Antibody Fv variants against a colicin D immunity protein domain

A lysine on the target's last helix lies at the centre of this site, where both antibody chains meet it. The target is a bacterial colicin D immunity protein domain-containing protein, possibly a single domain of it. Every structure and binding outcome here is computed, not measured.

Target sequence: MNLNEFKDCLAKIRENKENRAAQVQNFQNKIWNDEFDNMPENEKEILRTLAYDLDYYEPAQELRSEDPSYYGDERLVLEIEKVLSLL

Starting Fv: VH: QVQLQQSGAELVKPGASVKLSCKASGYDFTKSIIYWVKQRPGQGLEWIGEILPSEGITNFNEKFKSKATLTVDKSSSTAYMQLSSLTSEDSAVYYCTRLSNDDYWGQGTLVTVSA VL: DIQMTQSPASLSVSVGETVTITCRASENAGAFLAWYQQKQGKSPQLLVYAASKLADGVPSRFSGSGSGTQYSLKINSLQSEDFGSYYCQHTSGSTMTFGGGTKLEIK

Modelled complex:
């Protein structure tokens, strides 16, 4: 995927509440599988940093109560917006 | 062309509240997070909190969670911060800014808390 | 929350010299590290974002580098307009943390 395709992917996750968890996993899988197309190293590092942080995204509130480092949809939206502002 | 225009200086008594404004222009106000930053005279920068205008989602530095309230008016593209129960420790310049790769900060609002 | 330890706190240098300011994060800060310049009585101005990307309009004598817990801002061939305060800033998740600042004075 090129940079614009990653930006579109993140924008859809930010805007679409349905299937967010699956979309987040799909994004992470592309990062972990190194599926970058002619992407500069700095942009890769931004996306990898986000993919790392998304390991703590858990939409089910009951699963978050055991560990306060996990976060829900509101913080996810903030995380994605911060990354889109930097790309 | 992006502008964040902040309200004018405030002189207030201890125990009062003040509401500061940050009017945005030149971009889609609803899609960018607005941050608020405190700077005491001669001191560094301290993050207060943030708001996403489209949904009203907020997050705060724990130090300011009971001090600051963040709101927006989407129709006027204006973000607000209310500071409550003012003390001399709240005397500072307060900035609004948006996070982006093209950088923009408001000009700052001086708040002076004086008996 | 990540703490940012910035050094030196102040520096007095001559025009034409090369300056390096450092910022140490208490844990891995990744790519979410920025550098700001603040001149007396003015708002901060972005110099570097994403650790090493120069903001639009910033002179090429400025550069950012680093990863993990160690980051640097370098100013080559210092100009008289470069005096002021410099801050590193980390944004991670929903939080934002500033370094303590470096006051750069021109001899």

Numbering runs sequentially along each chain. Residues labelled heavy-chain or light-chain, and all mutations, belong to the antibody; other residues belong to the target. The central lysine, K82, starts out in a salt bridge with heavy-chain E50. The heavy chain lies along the helix from E74 to S85, while the light chain also reaches the helix carrying N42, I46 and T49. The starting Fv is the first working design.

Variant 1. Next to the working design, heavy-chain K31N+I33L is predicted to bind equally well. Position 31 only grazes E81 with either side chain. Heavy-chain I33 in CDR-H1 rests against L78, E81 and K82; leucine keeps the last two but gives up L78, and heavy-chain Y35 loses K82. A similar aliphatic shape seems tolerable here, but the pair is not kept.

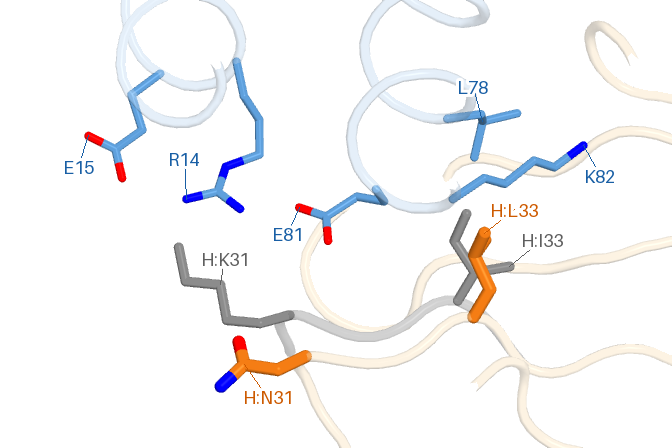
Heavy-chain K31N+I33L near L78, E81 and K82, with old side chains gray, new ones orange and target residues blue. Each close-up shows one of several predicted models, with close polar atoms joined by dashes; the text goes by what most predictions agree on, which may be fewer bonds.

Variant 2. The computed affinity of light-chain S52R is about the same as the working design's. The CDR-L2 serine hydrogen-bonds to N42, whereas arginine forms a salt bridge with E45. One polar contact replaces another, probably at similar value, and serine stays.

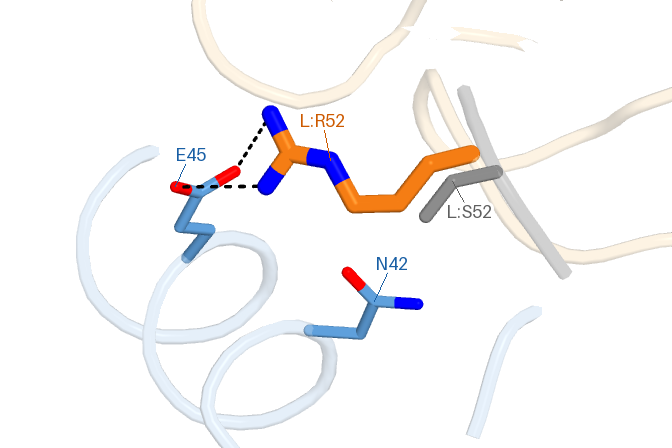
Light-chain S52R with N42 and E45.

Variant 3. The predicted affinity conferred by heavy-chain I33Y + light-chain G93Y trails the working design's by a wide margin. The variant cannot be placed reliably on the target. Before, heavy-chain I33 lay against L78, E81 and K82, and the backbone of light-chain G93 in CDR-L3 hydrogen-bonded to E79 and K82. Aromatic rings may crowd these close approaches, but either mutation could be responsible. Both are dropped.

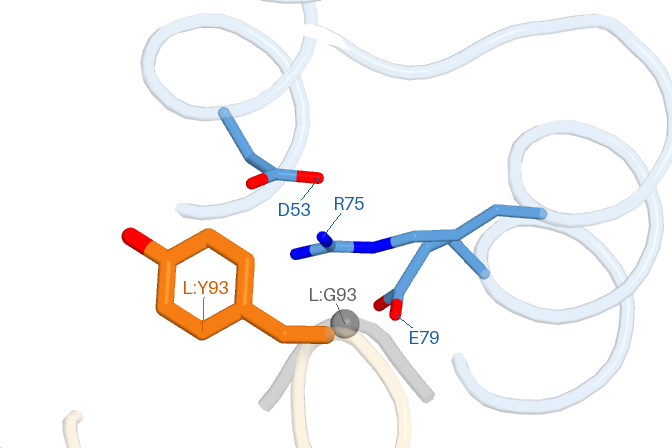
Light-chain G93Y near D53, R75 and E79.

Variant 4. Heavy-chain T30V + light-chain S94A leaves the modelled grip about as it was. Heavy-chain position 30 has no lasting contact with either residue. Light-chain S94 leans on R75, while alanine only brushes R75, E79 and K82; heavy-chain Y35 again loses K82. These contacts appear to contribute little, and the working design is unchanged.

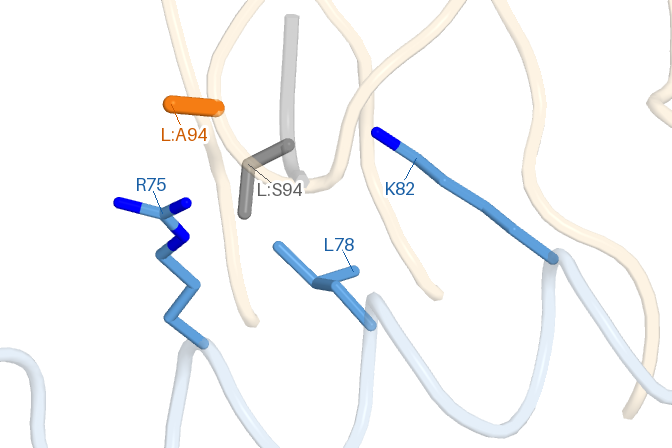
Light-chain S94A near R75, L78 and K82.

Variant 5. With light-chain K53L+G93S, predicted engagement persists essentially unchanged. Leucine retains the lysine's contact with N42 but cannot make its salt bridge to E43. Serine at 93 keeps the backbone hydrogen bond to K82 and loses the one to E79. The contact of heavy-chain Y35 with K82 and the backbone bond from light-chain A50 to N42 also disappear. The contacts do not explain why so much loss costs so little. Neither mutation is kept.

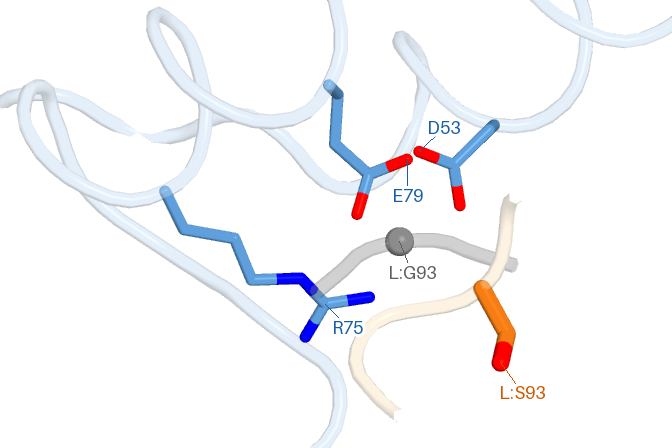
Light-chain G93S near D53, R75 and E79.

Variant 6. Heavy-chain I57M is predicted to bind worse than the working design. The CDR-H2 isoleucine covers E74, V77 and L78, and with methionine the model settles on no dependable arrangement. A compact, branched side chain may fit this largely nonpolar patch better than a long, flexible one. Isoleucine stays.

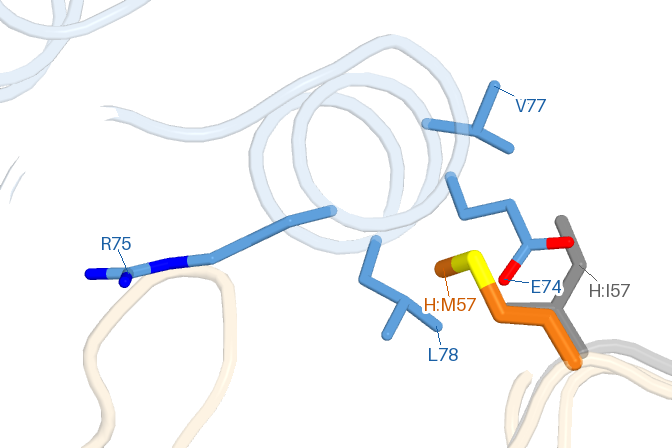
Heavy-chain I57M laid onto the earlier design's pose, with E74, R75, V77 and L78.

Variant 7. For light-chain G30Q+G93N, affinity appears lower in the prediction. Light-chain G30 in CDR-L1 only skimmed T49, and light-chain G93 bonded through its backbone to E79 and K82; the variant's position is too uncertain to assign new contacts. Losing a glycine can restrict a loop's shape, but serine was tolerated at 93, and the effects of these two mutations cannot be separated. Both are dropped.

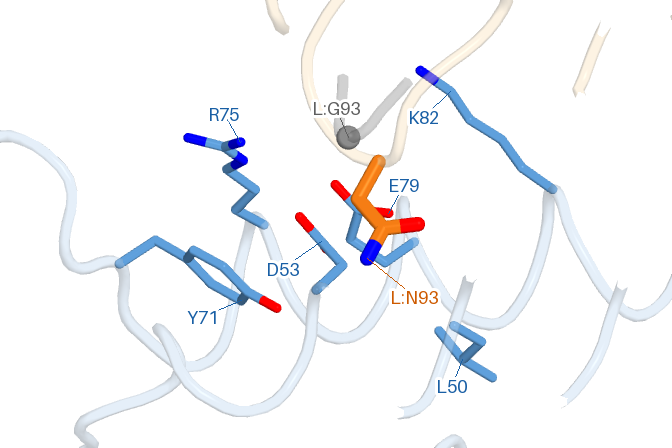
Light-chain G93N laid onto the earlier design's pose, near D53, R75, E79 and K82.

Variant 8. The affinity computed for light-chain S92H roughly equals that of the working design. The CDR-L3 serine has only a glancing contact with E79, while histidine reaches T49 and hydrogen-bonds to D53. The cost of stripping water from these polar groups may offset the new contacts. Histidine is not adopted.

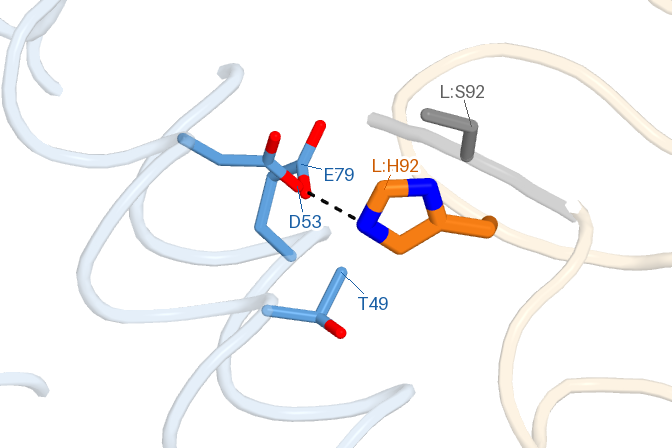
Light-chain S92H with T49, D53 and E79.

Variant 9. Heavy-chain L52I loosens the predicted grip. The CDR-H2 leucine sits at the very edge of contact with V77 and L78, yet isoleucine leaves the binding geometry uncertain. Such light contacts do not explain the loss; branching next to the backbone may disturb the loop. Leucine stays.

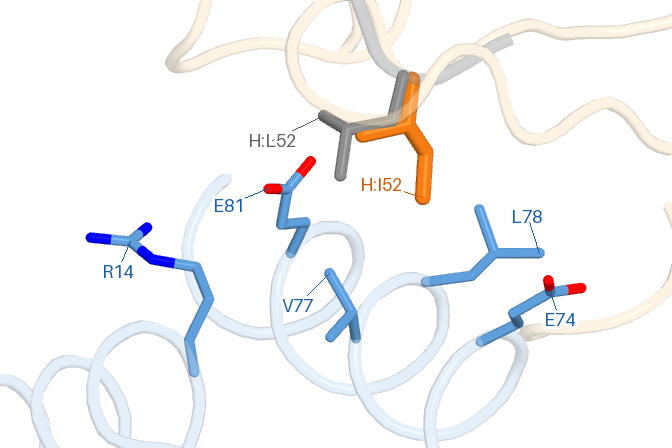
Heavy-chain L52I near V77, L78 and E81.

Variant 10. With light-chain Y49L, modelled engagement strengthens. This framework tyrosine lies against L86, whereas leucine has no consistent target contact in this model, and the backbone bond from light-chain A50 to N42 is lost. The contacts therefore do not account for the gain, though a smaller side chain might let the surfaces settle together differently. This variant becomes the working design.

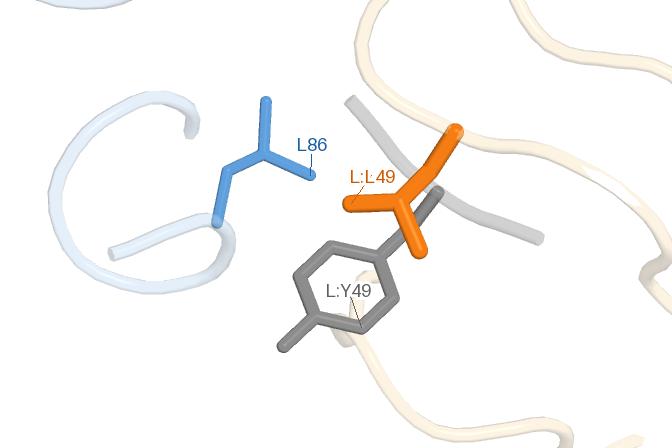
Light-chain Y49L beside L86.

Variant 11. Next to the new working design, light-chain G93D is expected to bind equally well. The glycine backbone now bonds to E79; with aspartate it bonds to K82 instead, while light-chain S92 loses its own backbone bond to K82. Light-chain F32 gains contact with L50. The loop seems to trade partners at no net cost. Since aspartate is about as large as asparagine, size at 93 is unlikely to explain variant 7 alone. Glycine stays.

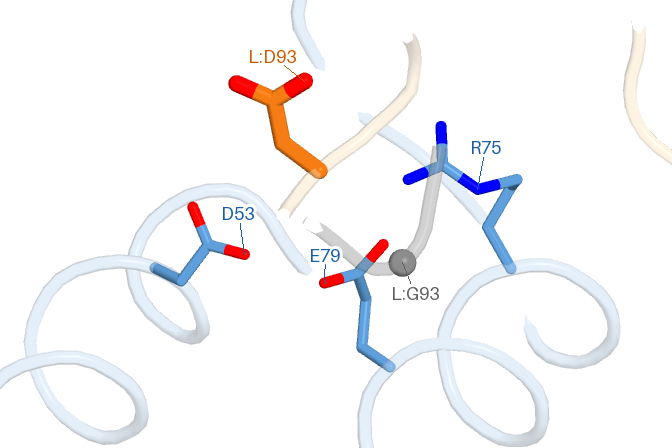
Light-chain G93D near D53, R75 and E79, with the old binder laid onto the new pose.

Variant 12. The predicted affinity of heavy-chain L52D is lower than the working design's. Leucine by now rests against E81, and the aspartate variant has no trustworthy placement. A carboxylate beside E81 could be repelled, but uncharged isoleucine also fared worse, so leucine's shape probably matters too. It is retained.

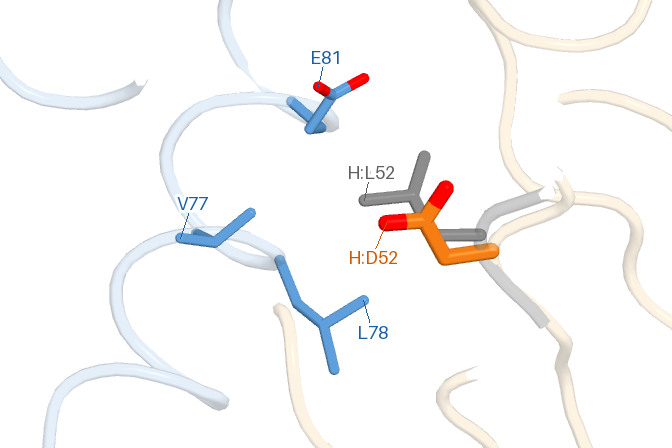
Heavy-chain L52D near V77, L78 and E81.

Variant 13. The computed affinity conferred by light-chain T91N far exceeds that of the working design. The CDR-L3 threonine hardly reaches K82, while asparagine both lies against it and hydrogen-bonds to it. Its amide extends farther than the threonine hydroxyl and offers an oxygen well suited to a lysine's ammonium group. Heavy-chain S100 also gains contact with S85, and light-chain F32 with L50, suggesting a closer fit overall. This single mutation is carried into the working design.

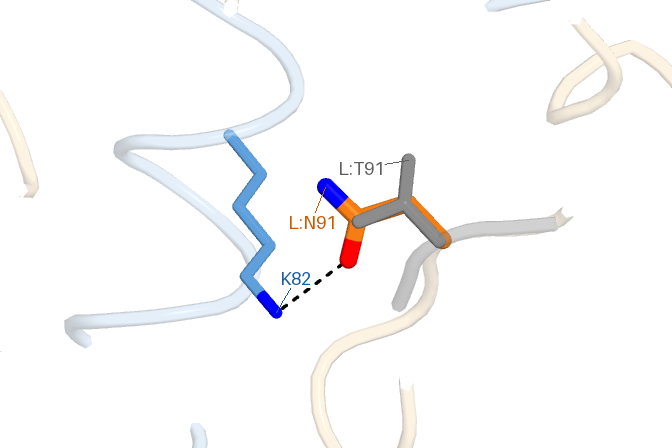
Light-chain T91N with K82.

Variant 14. Heavy-chain N101K + light-chain A29L tightens the predicted grip. Heavy-chain N101 in CDR-H3 makes a backbone-to-backbone hydrogen bond with S85 and touches L86. Lysine keeps that bond and shifts to L87, lying against it and hydrogen-bonding to its backbone, although this brings it near the like-charged K7. Light-chain position 29 only grazes T49 before and after. The new contacts point toward the lysine, but neither mutation is tested alone. Both join the working design.

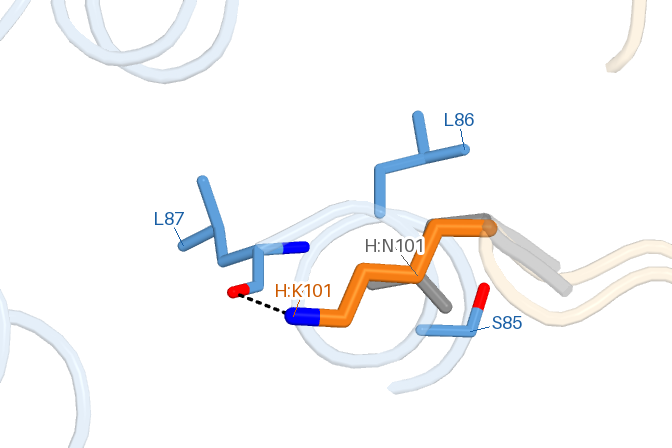
Heavy-chain N101K with S85, L86 and L87.

Variant 15. With light-chain S92G, computed engagement holds steady. The serine's backbone hydrogen bond to K82 gives way to a faint contact with E79. That bond may be dispensable when K82 has other partners close by, and the histidine result also suggests a permissive position. Serine stays.

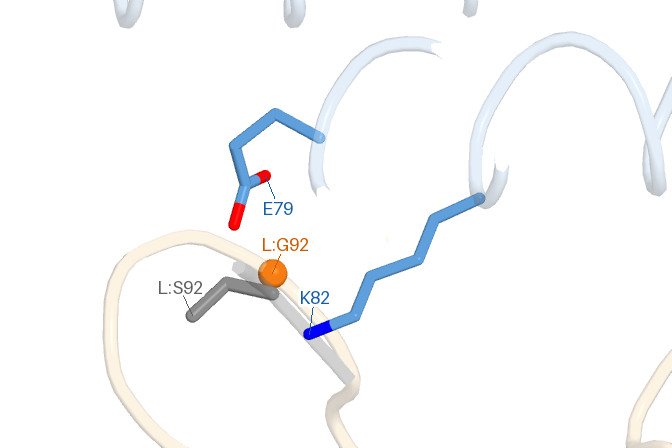
Light-chain S92G with E79 and K82.

Variant 16. Light-chain A31P is predicted to bind worse than the working design. The CDR-L1 alanine nestles against E45 and I46 and makes a backbone hydrogen bond to T49. Proline touches all three but loses the bond, consistent with its lack of a backbone NH. Light-chain F32 shifts from L50 to I46, and light-chain K53 loses contact with N42. The missing bond and altered seating probably both contribute, and alanine stays.

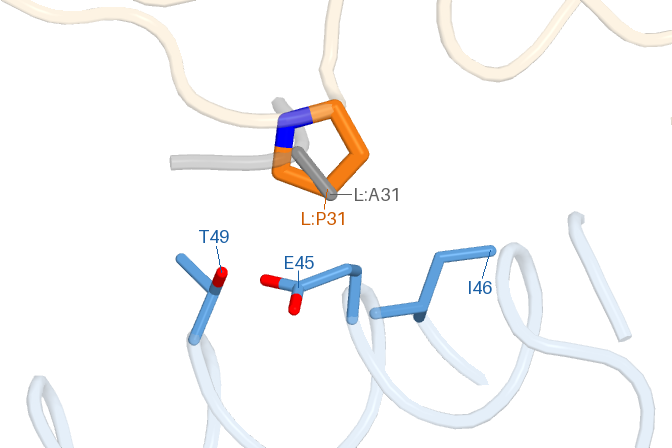
Light-chain A31P with E45, I46 and T49.

Variant 17. The modelled affinity of light-chain S94E is about the same as the working design's. Glutamate keeps the serine's contact with R75 and adds a salt bridge to it. As with the alanine tried earlier, the outcome hardly moves, perhaps because water competes for this polar site. The mutation is not kept.

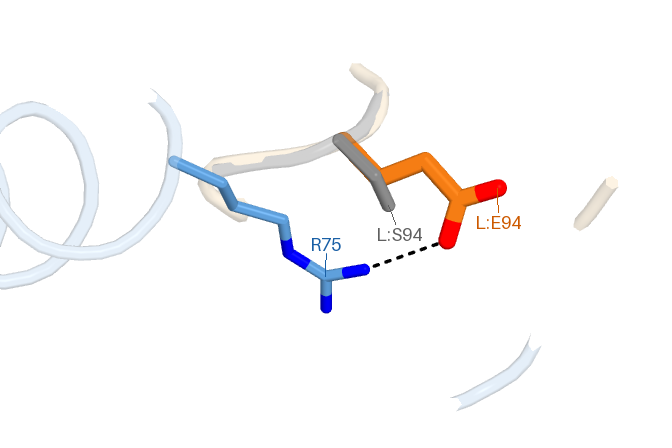
Light-chain S94E with R75.

The best design overall is variant 14, which carries heavy-chain N101K and light-chain A29L+Y49L+T91N. It is predicted to bind far better than the starting Fv, with a confidently modelled interface in which light-chain L49 does touch L86.

Final Fv: VH: QVQLQQSGAELVKPGASVKLSCKASGYDFTKSIIYWVKQRPGQGLEWIGEILPSEGITNFNEKFKSKATLTVDKSSSTAYMQLSSLTSEDSAVYYCTRLSKDDYWGQGTLVTVSA VL: DIQMTQSPASLSVSVGETVTITCRASENLGAFLAWYQQKQGKSPQLLVLAASKLADGVPSRFSGSGSGTQYSLKINSLQSEDFGSYYCQHNSGSTMTFGGGTKLEIK

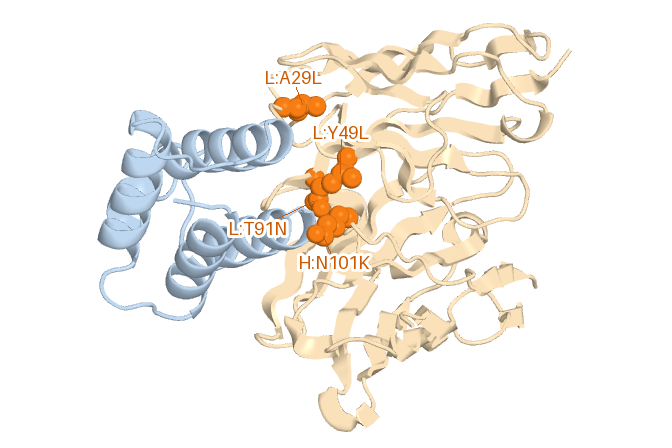
The whole final complex, with the target pale blue, the binder pale orange and side chains that differ from the start as orange spheres.

The predictions favor a binder built around K82: an acid at heavy-chain 50 for the salt bridge, an amide at light-chain 91 for a hydrogen bond, and heavy-chain I33 and Y35 alongside. On the same helix, they favor isoleucine at heavy-chain 57 over V77 and L78, and leucine at heavy-chain 52 beside E81. At the target's end, they favor leucine over tyrosine at light-chain 49 and a CDR-H3 backbone bond to S85. Lysine at heavy-chain 101 reaching L87 is supported only together with light-chain A29L. On the other helix, the favored arrangement has a small residue with a free backbone NH at light-chain 31, and the ring of light-chain F32 spanning T49, L50, V83 and L86.

The predictions disfavor proline at light-chain 31, methionine at heavy-chain 57, and isoleucine or aspartate at heavy-chain 52. They also disfavor heavy-chain I33Y + light-chain G93Y and light-chain G30Q+G93N, though only as pairs. New polar contacts to E45, D53 or R75 bring no computed gain; the largest predicted improvement comes from surrounding K82 more closely.